# Binder mutations against a bacterial RimJ/RimL family protein N-acetyltransferase

Target sequence: MIEQNKFVQSLEKDFTTAVPISDGVVTIRLMSDIDADAYAAGADDALVKRFAHLPLEKYTPQVVRNMIRGVIADRLRDRTLAVLTIADASSDSFLGSLVIFDIKKEDAEIGYWVAPTHRGHGVSGRALILSIEIARILGLKKLRARTVRENPASEKSLLKAGFSWVSEAQLEETPSGKIEMSICYCVEL

Starting minibinder sequence: YRLTKKDIASLRRSLRIFRRMFNDEMYDNIKAAIERAARVEGDVEVSDEDEEHILLALLYGPGGT

Predicted structure:
């Protein structure tokens, strides 16, 4: 019997049971203070702000450190949301971020962004594949994602990672105030 | 951290659009922090307490790049 939950729930498992995890090229791991400068620099990019829906015009390293030490740490502890780092497996350098949110009893949604200097090298696809494995370890049955029609690169990455188009593009307002065609994807188990 | 009026408008939209991702307590706290910031003329220096709530709204982002 599958219940439809309207509210964000806590995972039964700690996020640390599933991270760090690596494919030898990228590692998904907990975000730490060492990521703050690179996060802030990447978040300054217009495409990151647009497609990852970052609402601030400017993120500073100190704001990011405050996020890491406060709300990110708190949500990891209460298991309601994870903001994670996509890192280079060799250097441990920040490549981007992956978030697991809108957590329900058996499913959750992910979002991600790759820093502009690291795009075009397969990072997002690898991170998405690893996110599926994270979801399995955490006991989820389904992982959801969405993108907008105006972002075909994200669709390519999702399809390559094994997500399936759910259908029914819908017009949605974005935090920037633009109306965009939102497309939903999922992967079972 | 300093917020502009443009930032506050974006935060209001983000909170409204992503309402389903917050429980009532999270939503109420974030909304209150945003509205306290909105009442200040010009750019606003957010208190440490309000910053924590507003930062939660900054973490959510469906989609990807």
């Amino acid at each position: 019997m599958i219940e439809q939950n309207k509210f964000v729930q806590s995972l039964e498992k700690d996020f640390t049971t599933a991270v760090p995890i690596s494919d030898g090229v990228v590692t998904i791991r907990l975000m730490s203070d060492i990521d703050a400068d690179a996060y802030a620099a990447g978040a300054d990019d217009a495409l990151v702000k647009r497609f990852a829906h970052l609402p601030l015009e400017k993120y500073t390293p100190q704001v990011v450190r405050n996020m890491i030490r406060g709300v990110i740490a708190d949500r990891l502890r209460d298991r309601t949301l994870a903001v994670l780092t996509i890192a280079d497996a060799s250097s441990d350098s920040f490549l981007g971020s992956l978030v697991i949110f809108d957590i329900k009893k058996e499913d959750a949604e992910i979002g991600y962004w790759v820093a502009p200097t690291h795009r075009g090298h397969g990072v997002s696809g690898r991170a998405l594949i690893l996110s599926i494995e994270i979801a399995r370890i955490l006991g989820l049955k389904k992982l959801r994602a969405r993108t907008v029609r105006e972002n075909p690169a994200s669709e390519k990455s999702l399809l390559k990672a094994g997500f399936s188009w759910v259908s029914e593009a819908q017009l949605e307002e974005t935090p920037s105030g633009k109306i965009e065609m939102s497309i939903c994807y999922c992967v079972e188990l | 951290y300093r917020l502009t009026k443009k930032d506050i408008a974006s935060l209001r939209r983000s909170l409204r659009i992503f309402r389903r991702m917050f429980n009532d307590e999270m939503y109420d706290n974030i909304k209150a922090a945003i509205e306290r910031a909105a009442r200040v003329e010009g750019d606003v220096e957010v208190s440490d307490e309000d910053e924590e709530h507003i930062l939660l709204a900054l973490l959510y982002g469906p989609g990807g790049t």

All structures and binding effects were predicted by computer rather than measured.

## 1. D7R/R13L

The binder was modified through D7R/R13L, and its predicted affinity fell below that of the starting design, the initial reference. Binder D7 had rested on target L56 and hydrogen-bonded to the backbone of E57, while binder R13 had bonded to the backbone of target P175. The mutant could not be placed reliably, so its contacts offered no explanation, and it was set aside.

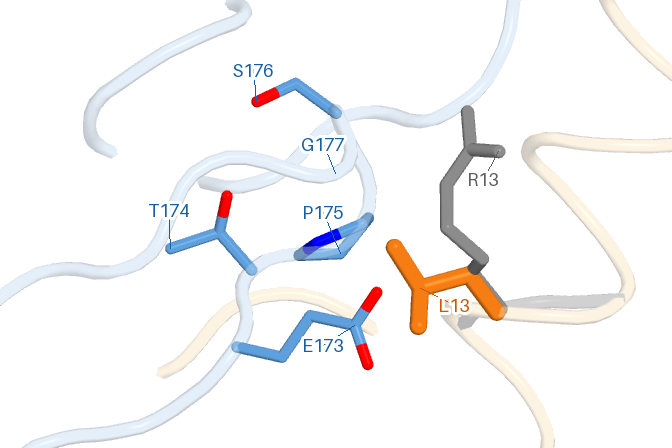
R13L is overlaid on the reference pose near target E173, P175 and G177, with the old side chain gray, the new one orange and target residues blue. Throughout, dashed lines are the polar contacts of just the one model drawn; some don't hold up in repeat predictions, and the text doesn't count them.

## 2. D7A/L56F

In the model, D7A/L56F rendered the binder less sticky toward the target. Alanine could not supply the side-chain hydrogen bond of binder D7, and phenylalanine added bulk where binder L56, in helix 3, had met target V71. With the resulting pose uncertain, neither mutation could be singled out, and neither was kept.

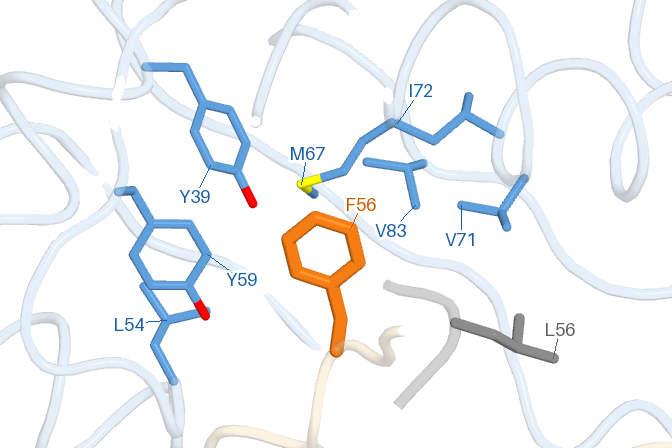
L56F is overlaid on the reference pose near target M67, V71 and I72.

## 3. T65Q

The prediction flagged T65Q as possibly neutral for affinity. The binder's terminal threonine had touched target F51 and W113 and hydrogen-bonded to the V114 backbone. Glutamine gave up that bond but reached target L47 and R119, bonded to N151 and paired backbones with Y112. The new contacts brought no clear advantage, so the reference stood.

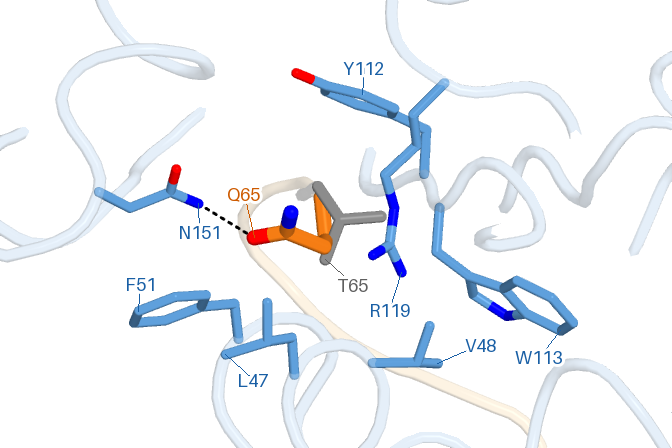
T65Q is shown with target L47, F51, Y112, W113, R119 and N151.

## 4. R13F/G63Q

If tested, R13F/G63Q was expected to come out behind the reference. Phenylalanine could not reproduce the hydrogen bond from binder R13 to target P175, and glutamine may have constrained the tail where binder G63 had paired with the backbone of target Y112. No dependable pose emerged to support either idea, and the pair was dropped.

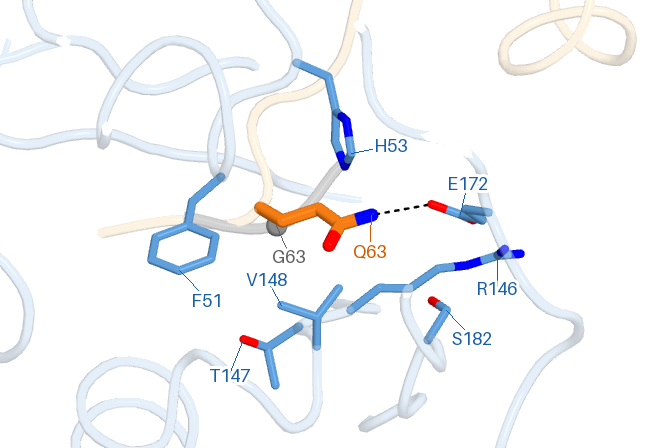
G63Q is shown with target F51, H53 and R146.

## 5. L56F/G64S

The L56F/G64S mutant was predicted to be about as able to bind as the reference, which stayed in place. Binder F56 still met target V71 and also reached R75. Binder S64 kept the backbone bond to target N151 and added hydrogen bonds to F51 and S154, while binder L58 lost touch with target Y59. Tolerance of L56F here suggested that D7A had been the costlier part of mutant 2.

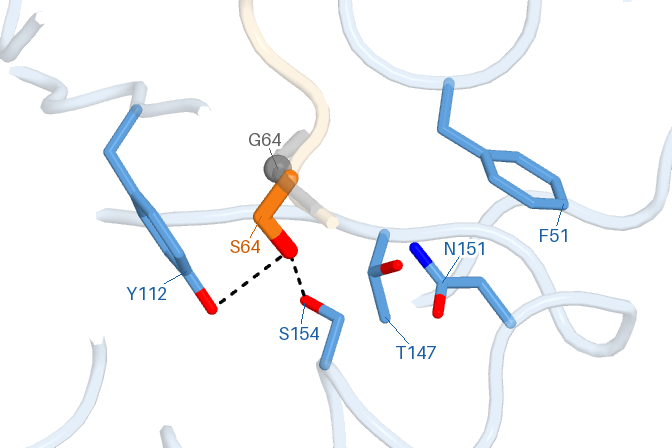
G64S is shown with target F51, Y112, N151 and S154.

## 6. N23T/T65Q

After N23T/T65Q, computed binding was tentatively improved. Binder N23, in the loop after helix 1, had lacked a steady partner, whereas T23 lay against target Q4. Binder Q65 made much the same contacts as in mutant 3. Since T65Q alone had changed little, the gain probably depended on N23T, by itself or in combination. This mutant became the reference.

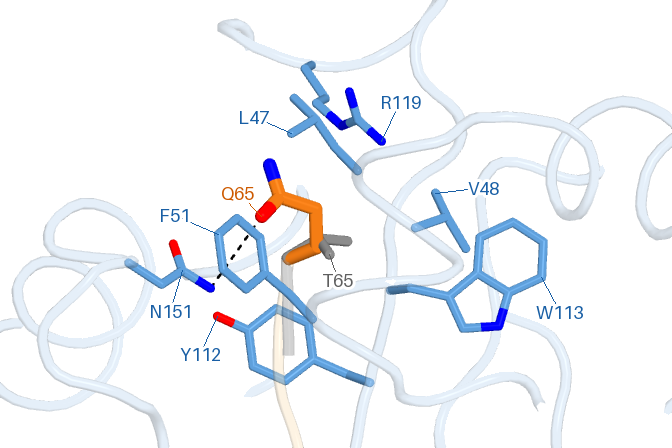
T65Q is shown with target L47, F51, Y112, R119 and N151.

## 7. M26E

The binder was next altered through M26E, and its predicted affinity rose sharply. Binder M26, in helix 2, had only grazed target R75. Glutamate formed a salt bridge with that arginine, which also gained a hydrogen bond to the backbone of binder M21. The negative charge plausibly held R75 where it could serve both partners. M26E was carried into the reference.

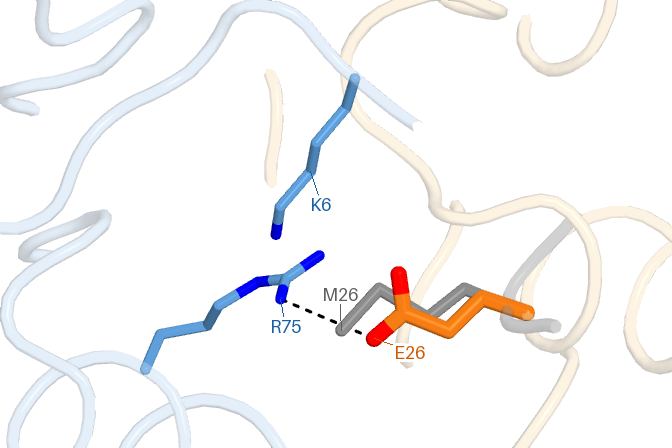
M26E is shown with target K6 and R75.

## 8. R13M/I17V

As modelled, R13M/I17V made the binder less sticky. In the reference, binder R13 had hydrogen-bonded to the backbones of target P175 and S176; methionine lay along the same loop without those bonds. Binder I17 had spanned target E173, T174 and P175, but the shorter valine reached only T174. Either loss could have mattered, and both mutations were discarded.

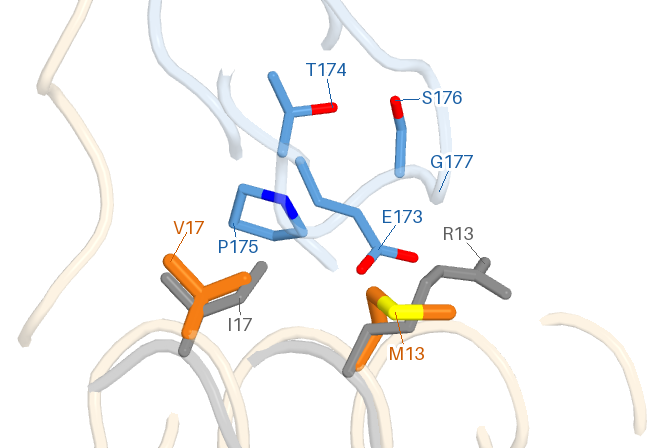
R13M/I17V is shown with target E173 through G177.

## 9. L55E/Q65F

The prediction flagged L55E/Q65F for a possible large affinity loss. Binder L55 had rested on target N66, M67 and V71. Glutamate lost N66 and put a charge beside the nonpolar residues, a likely penalty, while binder E51 also lost its hydrogen bond to N66. Binder F65 retained target L47, F51 and R119 but gave up V48 and the N151 bond. The effects were not separated, and the reference remained.

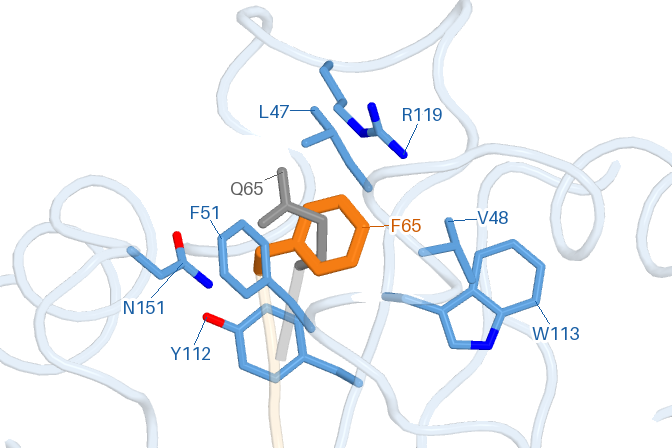
Q65F is shown with target L47, V48, F51, R119 and N151.

## 10. L56M/Q65W

In a test, L56M/Q65W would have been expected to trail the reference. Binder M56 kept the leucine's contact with target V71 but not R75. Binder W65 left the glutamine's site by target L47 and R119 for H53 and R146, perhaps because its large ring fitted poorly there. Neither mutation was retained.

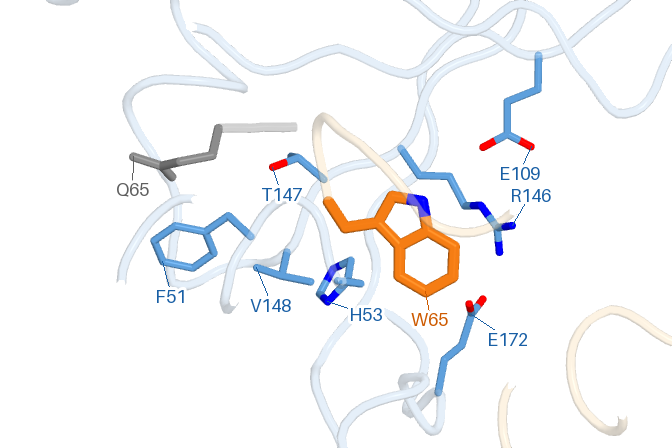
Q65W is shown near target F51, H53 and R146, with the old binder overlaid on the new pose.

## 11. L11F

L11F was predicted to leave the binder far less able to bind, and was rejected. Binder L11, in helix 1, had touched target L56, and phenylalanine reached P55 as well. Elsewhere, binder P62 lost target R146 and binder Q65 lost target L47. The ring may have shifted how the binder sat, although the contacts did not fully explain so large a drop.

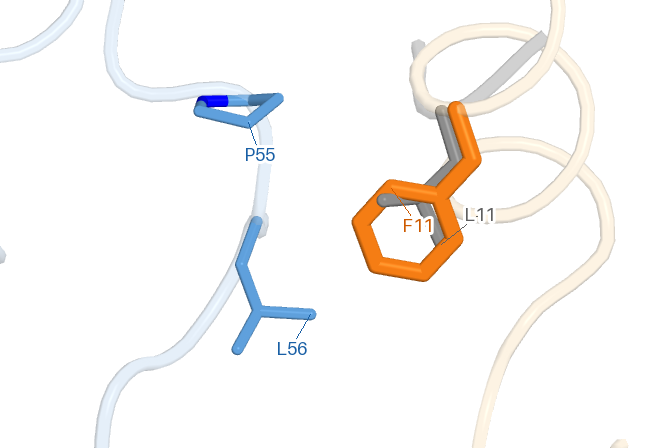
L11F is shown with target P55 and L56.

## 12. M21E/Q65F

After M21E/Q65F, computed binding appeared greatly reduced. Binder M21 had lain against target F101 and D102. Glutamate kept those contacts and bonded to the D102 backbone, but brought like charges together, and binder R20 lost its salt bridge to D102. Binder F65 kept target F51 and Y112 while losing the glutamine's other partners. Repulsion was a plausible but unisolated cause, and the pair was dropped.

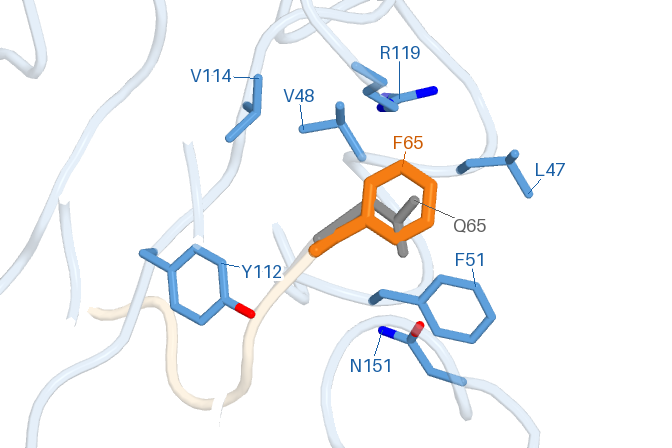
Q65F is shown with target L47, F51, Y112 and R119.

## 13. M21E/L59G

The binder was changed through M21E/L59G, and its predicted affinity fell steeply. Binder E21 again sat near acidic target D102, and the salt bridge from binder R20 again disappeared. Glycine also removed the side chain with which binder L59 had covered target V71, I72 and L81, and may have loosened helix 3. Both mutations could have contributed, and the reference was unchanged.

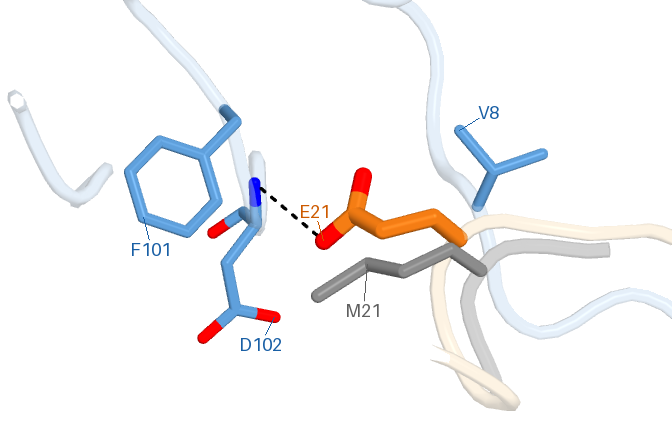
M21E is shown with target V8, F101 and D102.

## 14. R13V/F22Y

In the calculation, R13V/F22Y rendered the binder less sticky, so it was not kept. Binder V13 touched target E173 and P175 but lacked the arginine's hydrogen bonds to that loop. Binder residue 22 only brushed target R75 as either phenylalanine or tyrosine, making R13V the likelier, though unproven, cause.

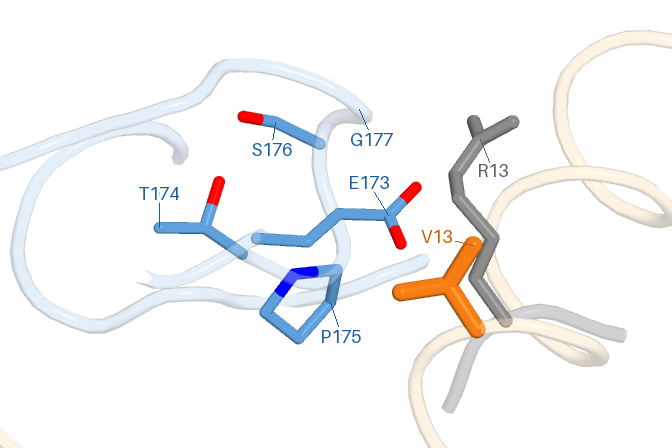
R13V is shown with target E173, P175 and S176.

## 15. R13L/E51K

R13L/E51K was flagged for a possible large loss of predicted affinity. Binder L13 likewise met target E173 and P175 without hydrogen bonding. Binder E51 had bonded to target N66, whereas lysine found no lasting partner. Removing polar anchors from both helix 1 and helix 3 may have compounded the cost, and the reference stood.

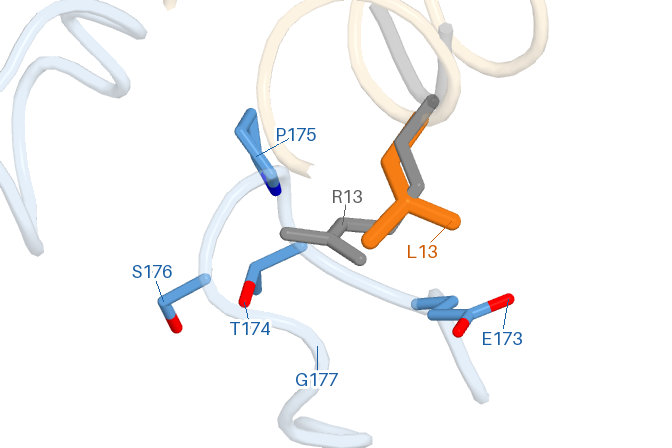
R13L is shown with target E173, P175 and S176.

## 16. P62L

If tested, P62L was expected to finish behind the reference. Binder P62 had nestled against target H53, F101 and R146, but leucine moved to L54. Binder Q65 also lost target L47, R119 and N151, suggesting that the rigid proline had helped position the whole tail. Proline was retained.

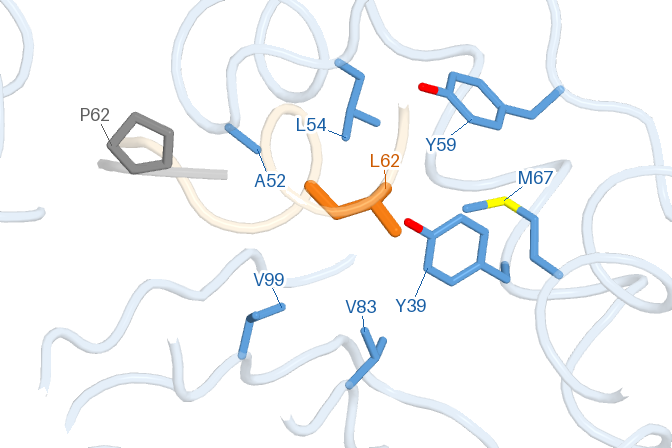
P62L is shown near target A52, L54 and Y59, with the old binder overlaid on the new pose.

## 17. Y1M/Q65F

The Y1M/Q65F mutant was predicted to be far better able to bind, and became the reference. Binder M1 kept the tyrosine's contact with target V63 but not L56. Binder F65 lay against target L47, F51 and R119 and kept the Y112 backbone pairing, losing V48 and N151. A phenyl ring could suit this largely nonpolar patch, but the contacts did not explain the gain. Q65F had also appeared in mutants 9 and 12, so the accompanying mutation evidently mattered, and neither change earned sole credit.

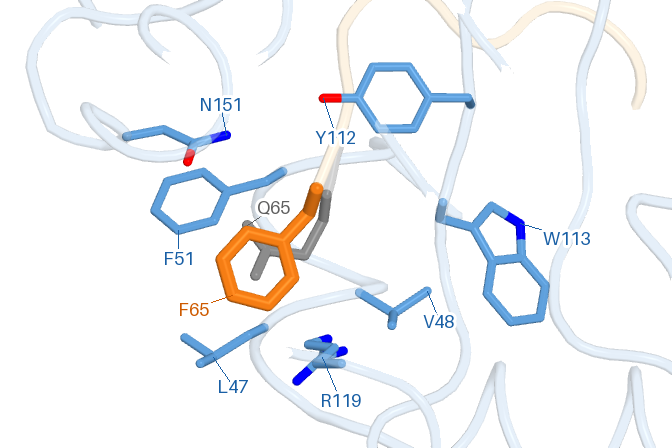
Q65F is shown with target L47, F51, Y112 and R119.

## 18. L11K/F65I

After L11K/F65I, modelled binding was tentatively judged much reduced. Lysine introduced a charge where binder L11 had met nonpolar target L56, and isoleucine removed the binder's ring beside target L47, F51 and R119. No trustworthy pose was found, leaving both explanations speculative and the reference unchanged.

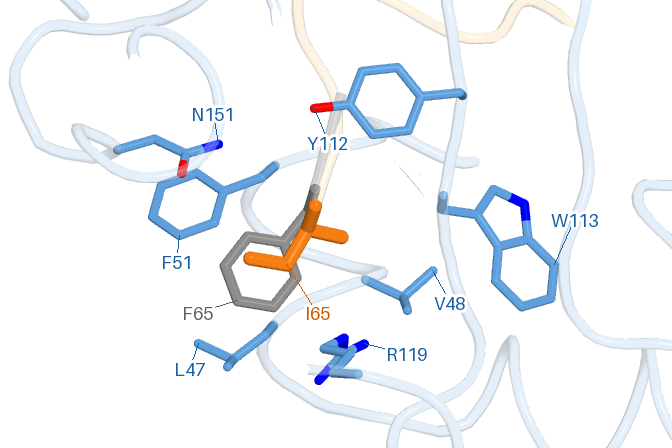
F65I is shown with target L47, F51 and R119.

## What the predictions favored

The best design was mutant 17, which carried Y1M/N23T/M26E/T65F relative to the start and was predicted to bind far better, with a confidently modelled interface.

Final sequence: MRLTKKDIASLRRSLRIFRRMFTDEEYDNIKAAIERAARVEGDVEVSDEDEEHILLALLYGPGGF

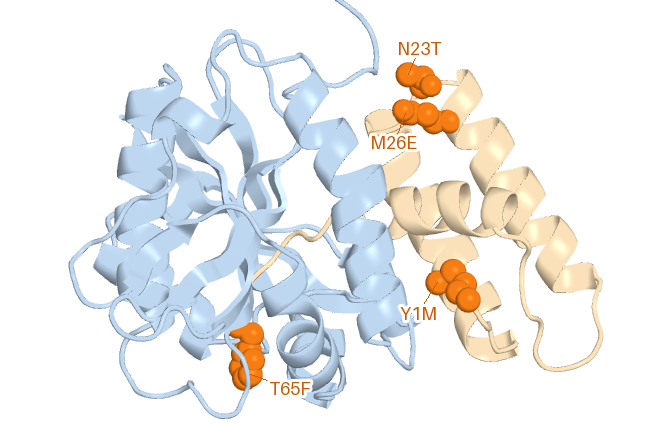
The final complex is shown with the target pale blue, the binder pale orange and the side chains that differ from the start as orange spheres.

The clearest preference was for glutamate at binder position 26, opposite target R75. The predictions also favored threonine at binder position 23 and, as a pair, methionine at 1 with phenylalanine at 65. In helix 1, they favored keeping binder D7 and R13 to hydrogen-bond with the target backbone, alongside aliphatic L11 and I17 and uncharged M21. In helix 3, they favored binder E51 facing target N66, with hydrophobic binder L55 and L59 covering the surface around target V71. In the binder's tail, they favored proline at 62.

Single mutations argued against phenylalanine at binder position 11 and leucine at 62. Paired mutations argued, less directly, against replacing binder D7, R13 or E51, cutting L59 back to glycine or ending the chain with tryptophan. They also counselled against placing an acid beside target D102, or a charge at binder position 11 or 55, where the target offered mainly nonpolar partners.